Mutating a minibinder against a sugar acetyltransferase

The surface this binder covers is made mostly of loops and short strands, with an aromatic patch, a stretch of glycines and alanines, and several positively charged side chains. It belongs to a sugar acetyltransferase from a Sphingobacteriales bacterium. All structures and binding effects here are model predictions, and experiments might show something different.

The target sequence: MQKVIVWGGTGNYKVVREIIEPAYGEVVALFDNNTAVINPFPSIPYMGGQEAFTKWIVTQNAAEIKVVVAIGGKYGKDRLEIQEFLKVHGVVPLTIQHSSAFVSPSAIIGEGTQIYAMAAVCTEAIIGKSCVINTAASIDHECVLGDGVFIGPGARLAGSVTVGRFADIYTGAIILPRLKIGEGAVVGAGAVVLNNVEPYTIVAGNPAKVIKKRES

The starting binder, a helical protein of 91 residues: FSYAELEGGDPGSQEYRDAVQETYDYLKDKFPDLEDDLAERFANNFVASIQEGMDIEDALEILLANVQPAAGPSDEEVEEGYQELYKIVTR

In silico complex, binder last:
């Protein structure tokens, strides 16, 4: 049985476990730097954070262990950094796809990306590392997503949309074709985006307008 | 509970539904000209954004940026709504 560990005890842990166990292996341990995390599955031990992991992994054959980093929106940079930390210790990042999701055979999916139920990743899309493509989201033909992108439930990216790394596109947002969403940008839930979004810019509304700009 | 505790939680939970209802009720009370369907959508989007990991402050700014054109409150009423909702969601 393939051993899988999860990093992140709140957030998407319950969701990813339901994807992992039917198709990818058994979740054997939970890690999280937050020692106050409430473990929703007591039969799967919470082992601690980075120090505990470093001690634990020495007792294991790391190459036989896969990992999912169950950390949600706004944390795409952290999610990628944790994934790379784990990979440096020999653990293999696991790319997961719910059985009900569609991923075109011509799409390219980066290492550690998570694709949730009823999501669609269409023709020639390129998805970076450590992205989250949430429930019922659609990434249409020829979209390009950078590393650590979060796509919220039901979001609709039309064809040929480019999304910079670490951007967050929240629940139900709609992005018109051929637009560019900058690195670290935030598209608020329900927004309808008609124009390019600059890096580190928050837009919201229908039509979407700039709410605020932030430092990276 | 505070709304921050919804981050990463079950969107089917009673806590999540209570947060949506509480937000909806506040919007209808504070902004009575806001149509019911819009108030429901805005409340759901607000709580969903928090569950998905958005900072509370950003979620509030987005919520009120959607309310203002939909119901027409003044800048002062929007700021008051922000401060009151902030207290509700962070208690």
């Amino acid at each position: 049985m393939q051993k899988v560990i999860v990093w992140g005890g709140t957030g998407n842990y319950k969701v990813v476990r339901e994807i992992i166990e039917p198709a990818y292996g058994e979740v054997v341990a939970l890690f999280d730097n937050n020692t106050a995390v409430i473990n929703p599955f007591p039969s799967i031990p919470y082992m601690g954070g980075q120090e505990a992991f470093t001690k634990w992994i020495v007792t294991q054959n790391a190459a036989e262990i896969k990992v999912v980093v169950a950390i949600g929106g706004k944390y795409g940079k952290d999610r990628l950094e944790i994934q790379e930390f784990l990979k440096v210790h020999g653990v293999v990042p696991l790319t997961i796809q719910h059985s009900s999701a569609f991923v075109s055979p011509s799409a390219i999916i980066g290492e550690g990306t998570q694709i949730y139920a009823m999501a669609a990743v269409c023709t020639e899309a390129i998805i970076g590392k450590s992205c989250v493509i949430n429930t019922a989201a659609s990434i249409d033909h020829e979209c390009v997503l950078g590393d650590g992108v979060f796509i919220g439930p039901g979001a609709r990216l039309a064809g040929s949309v480019t999304v910079g790394r670490f951007a967050d596109i929240y629940t139900g947002a709609i992005i018109l074709p051929r637009l560019k969403i900058g690195e670290g940008a935030v598209v608020g839930a329900g927004a309808v985006v008609l124009n390019n979004v600059e890096p580190y810019t928050i837009v919201a509304g229908n039509p979407a307008k700039v709410i605020k700009k932030r430092e990276s | 509970f505070s709304y921050a505790e919804l981050e990463g939680g079950d969107p089917g939970s009673q806590e999540y539904r209570d947060a949506v209802q509480e937000t909806y009720d506040y919007l209808k009370d504070k902004f009575p000209d806001l149509e019911d369907d819009l108030a429901e959508r805005f409340a759901n989007n607000f709580v969903a954004s928090i569950q998905e990991g958005m900072d509370i402050e950003d979620a509030l700014e987005i919520l009120l940026a959607n309310v203002q054109p939909a119901a027409g409150p003044s800048d002062e009423e929007v700021e008051e709504g922000y401060q009151e909702l902030y207290k509700i969601v962070t208690r």

At the start, binder Glu52 in helix 2 lies against the target's aromatic patch of Phe150, Pro153 and Tyr170. In the next loop, Asp55 pairs with target Lys74, while Asp58 and Glu61 in helix 3 reach target Lys212. Each mutant is made from the template, the best design so far, and compared with it.

What do S49N, D55E and D58G do together?

Result: The mutant is predicted to be strongly deleterious. The model cannot place it reliably, so its contacts are unknown. Glycine removes the side chain that pairs with target Lys212 and Arg214 and may loosen helix 3, but any of the mutations could contribute.

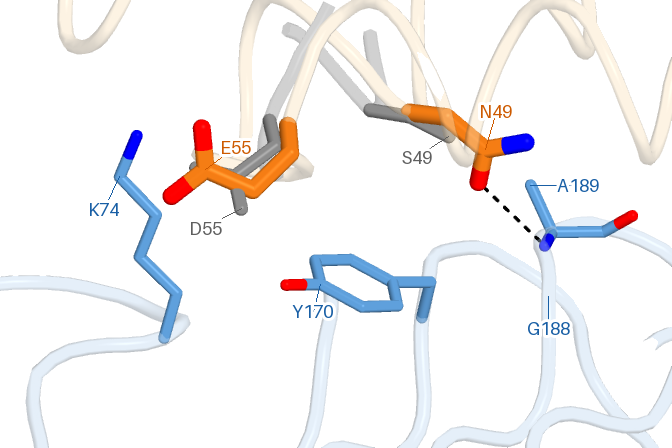
S49N and D55E near target Lys74, Tyr170 and Ala189, with old side chains in gray, new ones in orange and target residues in blue. Each close-up shows one of several predicted models, with close polar atoms joined by dashes; the discussion ignores those that don't recur across predictions.

How does the binder respond to E52H with E61L?

Result: The pair is predicted to be neutral, and the template stays. His52 still covers the aromatic patch but lacks glutamate's hydrogen bonds to target Thr171. Leu61 trades a salt bridge with target Lys212 for contact with target Ile211. Those polar links seem replaceable, though gains and losses could be cancelling.

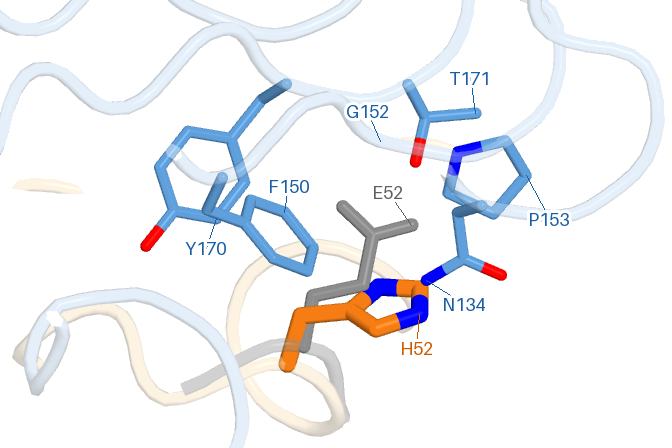
E52H among target Phe150, Pro153, Tyr170 and Thr171.

What if helix 3 takes I62L and N66L?

Result: A weaker binder is expected. Leu62 keeps the contacts with target Ile202 and Ala204 and adds Ile211, but Leu66 cannot make asparagine's hydrogen bond to the backbone of target Gly205. Binder Asp58 also slips off target Ile202. These losses may outweigh the added packing.

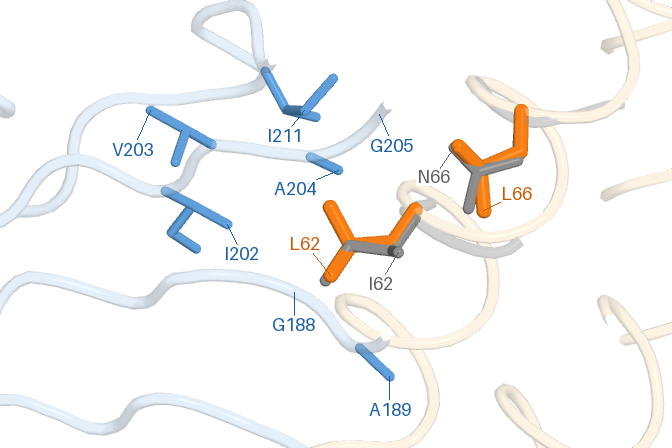
I62L and N66L beside target Ile202, Ala204, Gly205 and Ile211.

What comes of E7D with D58M?

Result: The predicted effect is neutral, and neither is kept. In the binder's first loop, the shorter Asp7 no longer reaches target Tyr75. Met58 gives up the salt bridges to target Lys212 and Arg214 but lies against target Val186 and Ile202, so nonpolar contact may compensate.

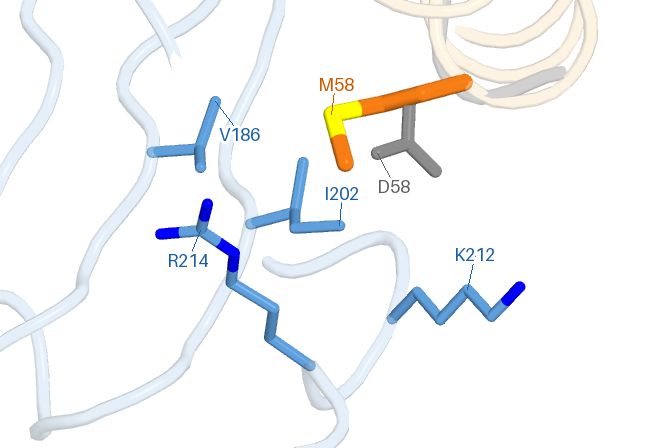
D58M with target Val186, Ile202, Lys212 and Arg214.

How do E7I, D55A and E61K fare?

Result: This is expected to be a much weaker binder. No dependable bound structure emerges. Ala55 cannot pair with target Lys74, and Lys61 would put a positive charge beside target Lys212. Losing so much negative charge plausibly suits this basic surface poorly.

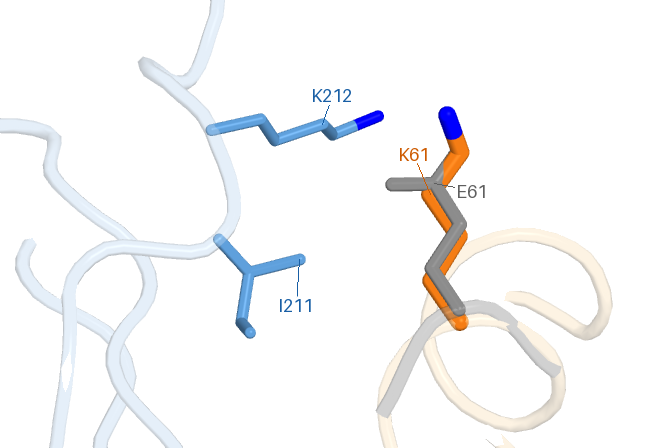
E61K near target Ile211 and Lys212.

What happens with E52L and E61L?

Result: The pair is predicted to be beneficial and makes the new template. Leu52 loses the hydrogen bonds to target Thr171 but keeps the aromatic patch and a backbone hydrogen bond with target Gly73. Leu61 only grazes target Ile211 and Lys212. This mutant differs from the neutral histidine version only at position 52, which suggests that the target's rings prefer a nonpolar partner.

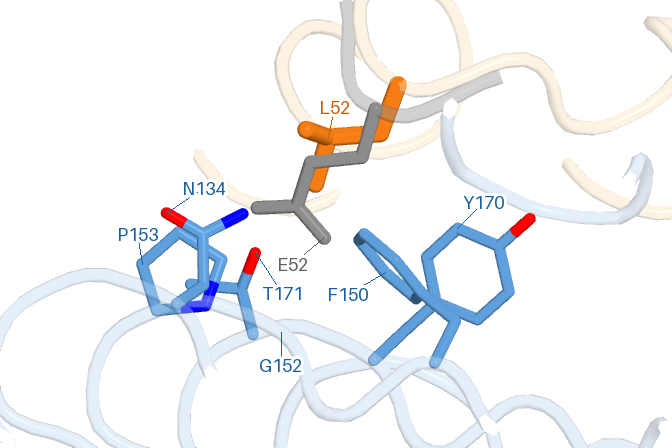
E52L among target Phe150, Pro153, Tyr170 and Thr171.

What follows from Y16F, L52E and G81A?

Result: The combination is predicted to be deleterious. Binder positions 16 and 81, in helices 1 and 4, make no lasting target contact before or after. Glu52 touches the same residues as leucine, so the cost may lie in burying a charge against rings, although effects on the binder's fold remain possible.

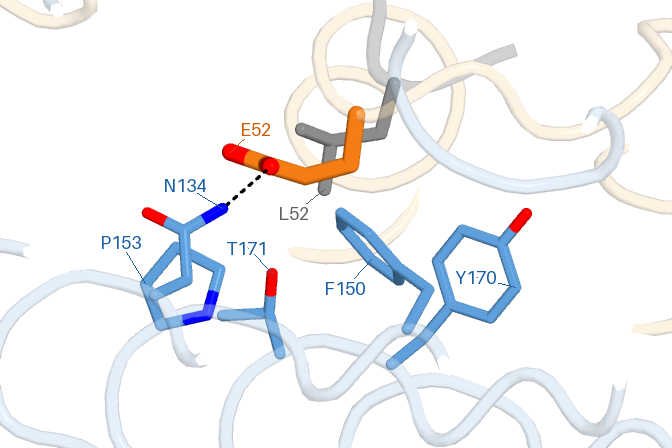
L52E against target Phe150, Pro153 and Tyr170.

How about E7N with N45H?

Result: The mutant is expected to be a weaker binder. Glu7 rests against target Tyr75 and hydrogen-bonds to it, and Asn7 does neither. His45, in helix 2, meets target Ala189 much as asparagine does. The visible loss is at position 7, but the earlier E7D mutant loses that contact without a net penalty, so histidine may share the blame.

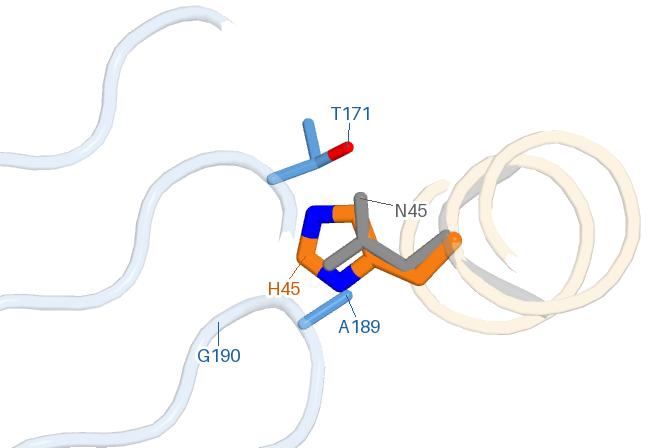
N45H near target Thr171, Ala189 and Gly190.

What is the effect of E7L, G8H and S49L?

Result: The set is predicted to be strongly deleterious. Its position on the target is uncertain, so any explanation is tentative. Leu7 cannot hydrogen-bond to target Tyr75 through its side chain, His8 adds bulk where glycine skims target Thr10 and Gly11, and Leu49 may crowd target Tyr170.

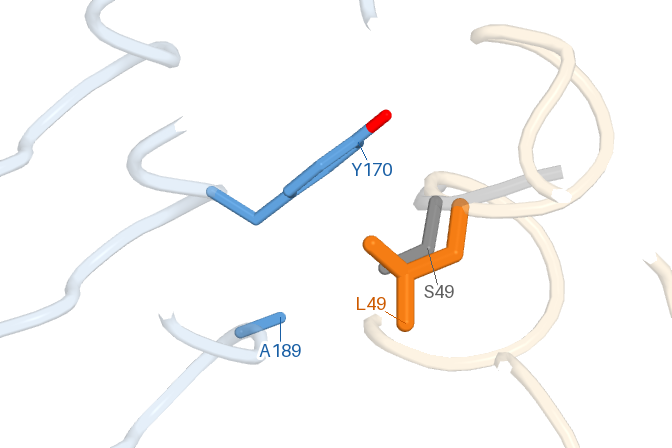
S49L, laid onto the template's pose, near target Tyr170 and Ala189.

Where do D55E and A65G lead?

Result: A much weaker binder is expected. The contacts explain little of this, since Glu55 keeps the salt bridge with target Lys74, and Asp58 even gains one with target Arg214. Gly65 loses most of alanine's contact with target Ile211 and may destabilize helix 3.

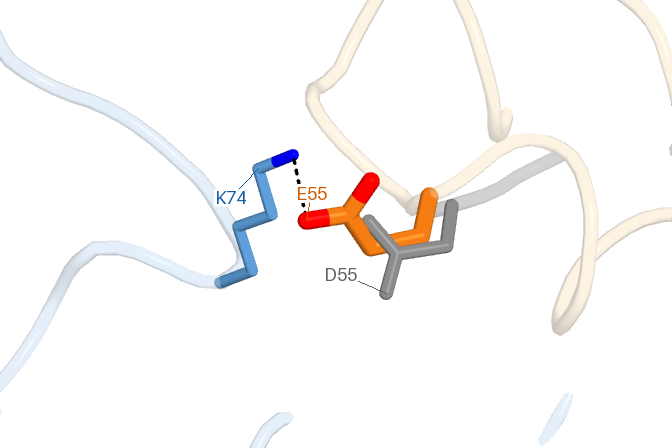
D55E beside target Lys74.

What do I62M and N66F bring?

Result: They are predicted to be strongly deleterious. Met62 shifts from target Ile202 toward Ala189. Phe66 lies over target Gly190 and Gly205, replacing asparagine's hydrogen bond, and binder Asp55 loses its packing against target Lys74. The new side chains may force the binder to sit differently on this glycine-rich surface.

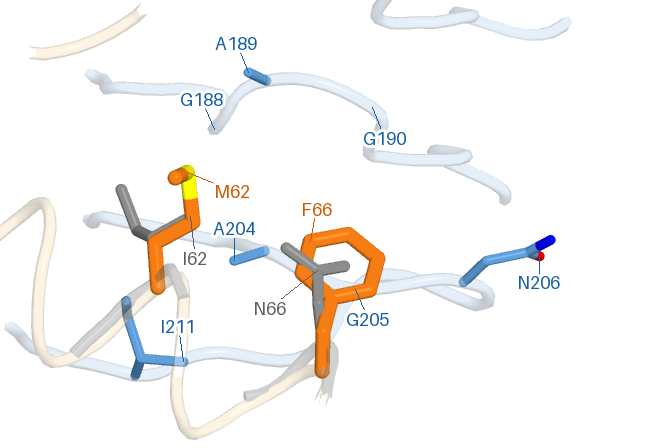
I62M and N66F with target Gly188, Ala189, Gly190, Ala204 and Gly205.

How does the template take A48S and P69D?

Result: The mutant is expected to be a stronger binder, and both mutations carry forward. In helix 2, Ser48 hydrogen-bonds to target Thr171, which alanine only brushes. Asp69 forms a salt bridge with target Lys209, where proline has no steady contact. Either new link could account for the gain, which comes despite Ile62 losing contact with target Gly188.

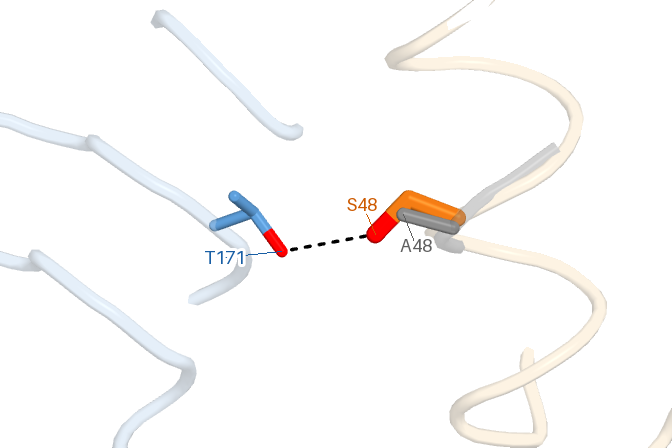
A48S beside target Thr171.

What about T23I, L61E and N66V?

Result: Together they are predicted to be beneficial, and this becomes the template. Glu61 restores the salt bridge with target Lys212, a plausible source of the gain. Val66, like the asparagine it replaces here, hardly meets the target, and Ile23 in helix 1 could act only indirectly. Leu52 loses its backbone hydrogen bond with target Gly73.

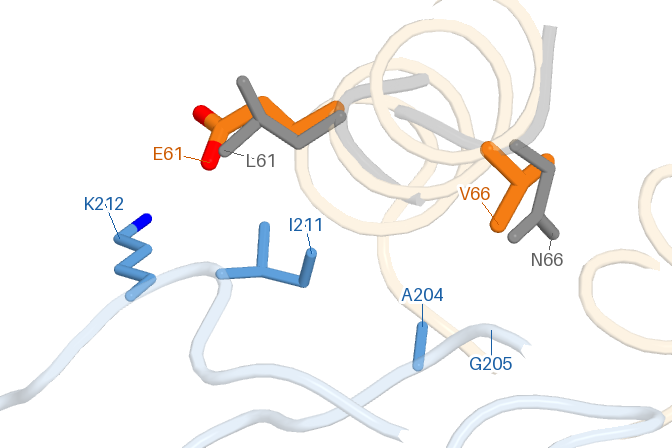
L61E and N66V near target Ala204, Gly205, Ile211 and Lys212.

What if the loop after helix 2 takes G53A and D55F?

Result: The predicted effect is strongly deleterious. The model finds no convincing way to dock this mutant. Phenylalanine cannot replace the charge pairing with target Lys74, and alanine may restrict a turn that glycine makes easily.

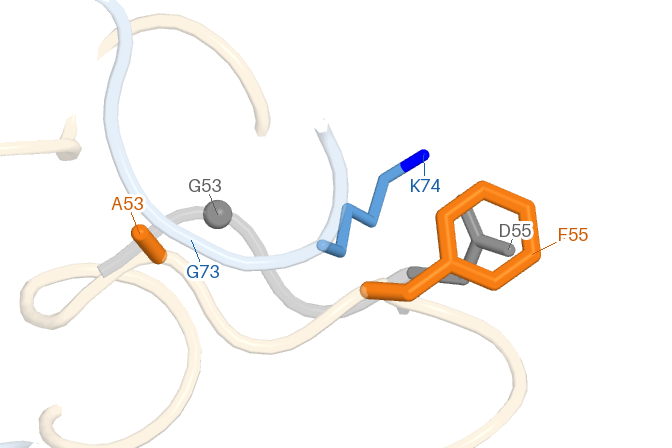
G53A and D55F near target Gly73 and Lys74.

How do S49Y and E61S compare with the template?

Result: This mutant is expected to be a far weaker binder. Tyr49 adds packing against target Tyr170, Gly188 and Ala189 and a hydrogen bond to the backbone of that alanine. However, Ser48 loses its bond to target Thr171, and Ser61 cannot form the salt bridge with target Lys212. The new contacts apparently fail to repay those losses.

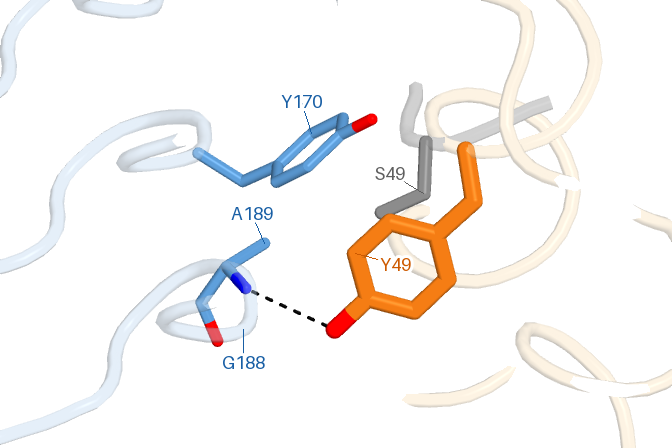
S49Y against target Tyr170, Gly188 and Ala189.

What does L52E do alongside Q21E?

Result: The pair is predicted to be deleterious. Glu52 recovers hydrogen bonds with target Gly73 and Thr171, but Ser48 loses its own to that threonine, as does Glu7 to target Tyr75. Position 21, in helix 1, stays off the interface. Again leucine looks the better fit, though Q21E may contribute.

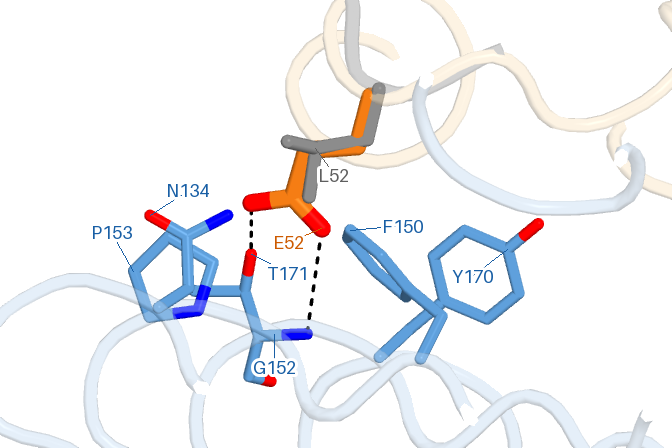
L52E among target Phe150, Pro153, Tyr170 and Thr171.

What happens under E7S, D55S and D58Y?

Result: A much weaker binder is expected. Ser7 loses the hydrogen bond to target Tyr75, and Ser55 scarcely reaches target Lys74. Tyr58 rests on target Ile202 and Arg214 but forms no salt bridges. Removing several acidic groups at once is the likely cost.

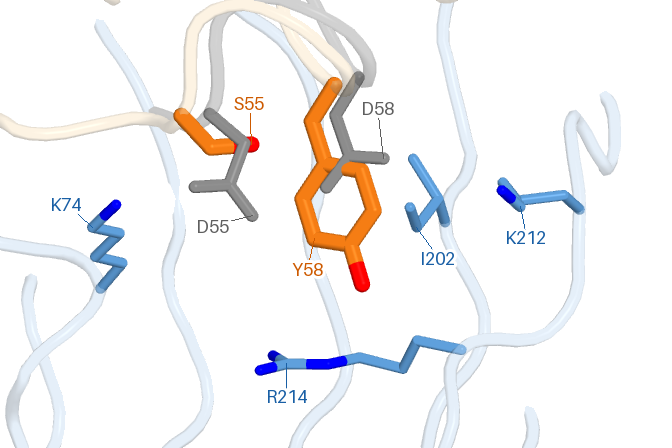
D55S and D58Y with target Lys74, Ile202, Lys212 and Arg214.

How do M54R and V66H turn out?

Result: They are predicted to be strongly deleterious. No bound arrangement can be trusted. Met54, in the loop after helix 2, lies against target Tyr170, and arginine there would bring positive charge near target Lys74. His66 adds bulk by target Gly205, so either could be responsible.

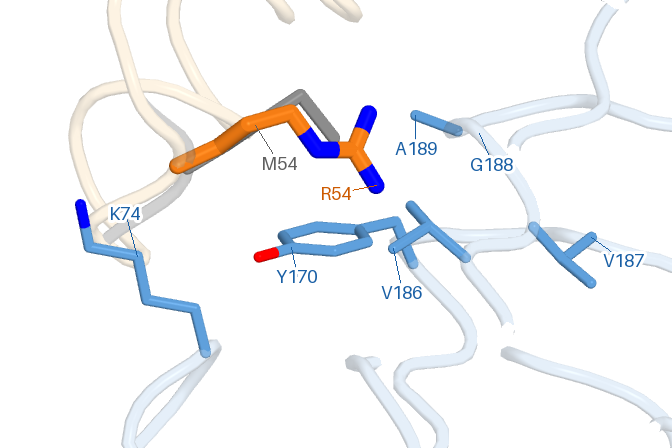
M54R, laid onto the template's pose, near target Lys74, Tyr170 and Val186.

The best design overall carries T23I, A48S, E52L, N66V and P69D, with position 61 back at its original glutamate. It is expected to be a far stronger binder than the start, and its interface is modelled with confidence.

Its sequence: FSYAELEGGDPGSQEYRDAVQEIYDYLKDKFPDLEDDLAERFANNFVSSIQLGMDIEDALEILLAVVQDAAGPSDEEVEEGYQELYKIVTR

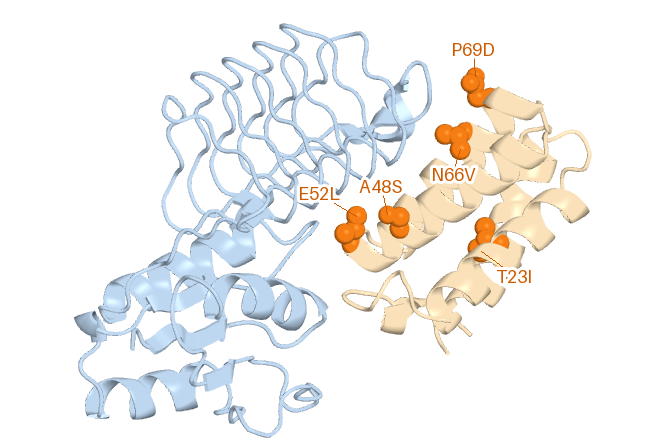
The final complex, with the target in pale blue, the binder in pale orange and side chains that differ from the start as orange spheres.

The predictions favor a binder with a nonpolar center and an acidic rim. At the center, Leu52 covers target Phe150, Pro153 and Tyr170, Met54 meets the same tyrosine, and Ile62 sits on target Ile202 and Ala204. Around them, Asp55 pairs with target Lys74, Asp58 with target Lys212 and Arg214, Glu61 with target Lys212, and Asp69 with target Lys209. Glu7, Asn45 and Ser48 supply hydrogen bonds to target Tyr75, Ala189 and Thr171, respectively. Leucine at 52 has the most direct support, while positions 58 and 61 can accept nonpolar side chains in some combinations.

The predictions disfavor mutants that strip several acidic residues, add positive charge at 54 or 61, replace Asp55, enlarge positions 49 or 66, or put glycine in helix 3. Each of these changes comes with other mutations, so they are patterns to avoid whose individual costs remain uncertain.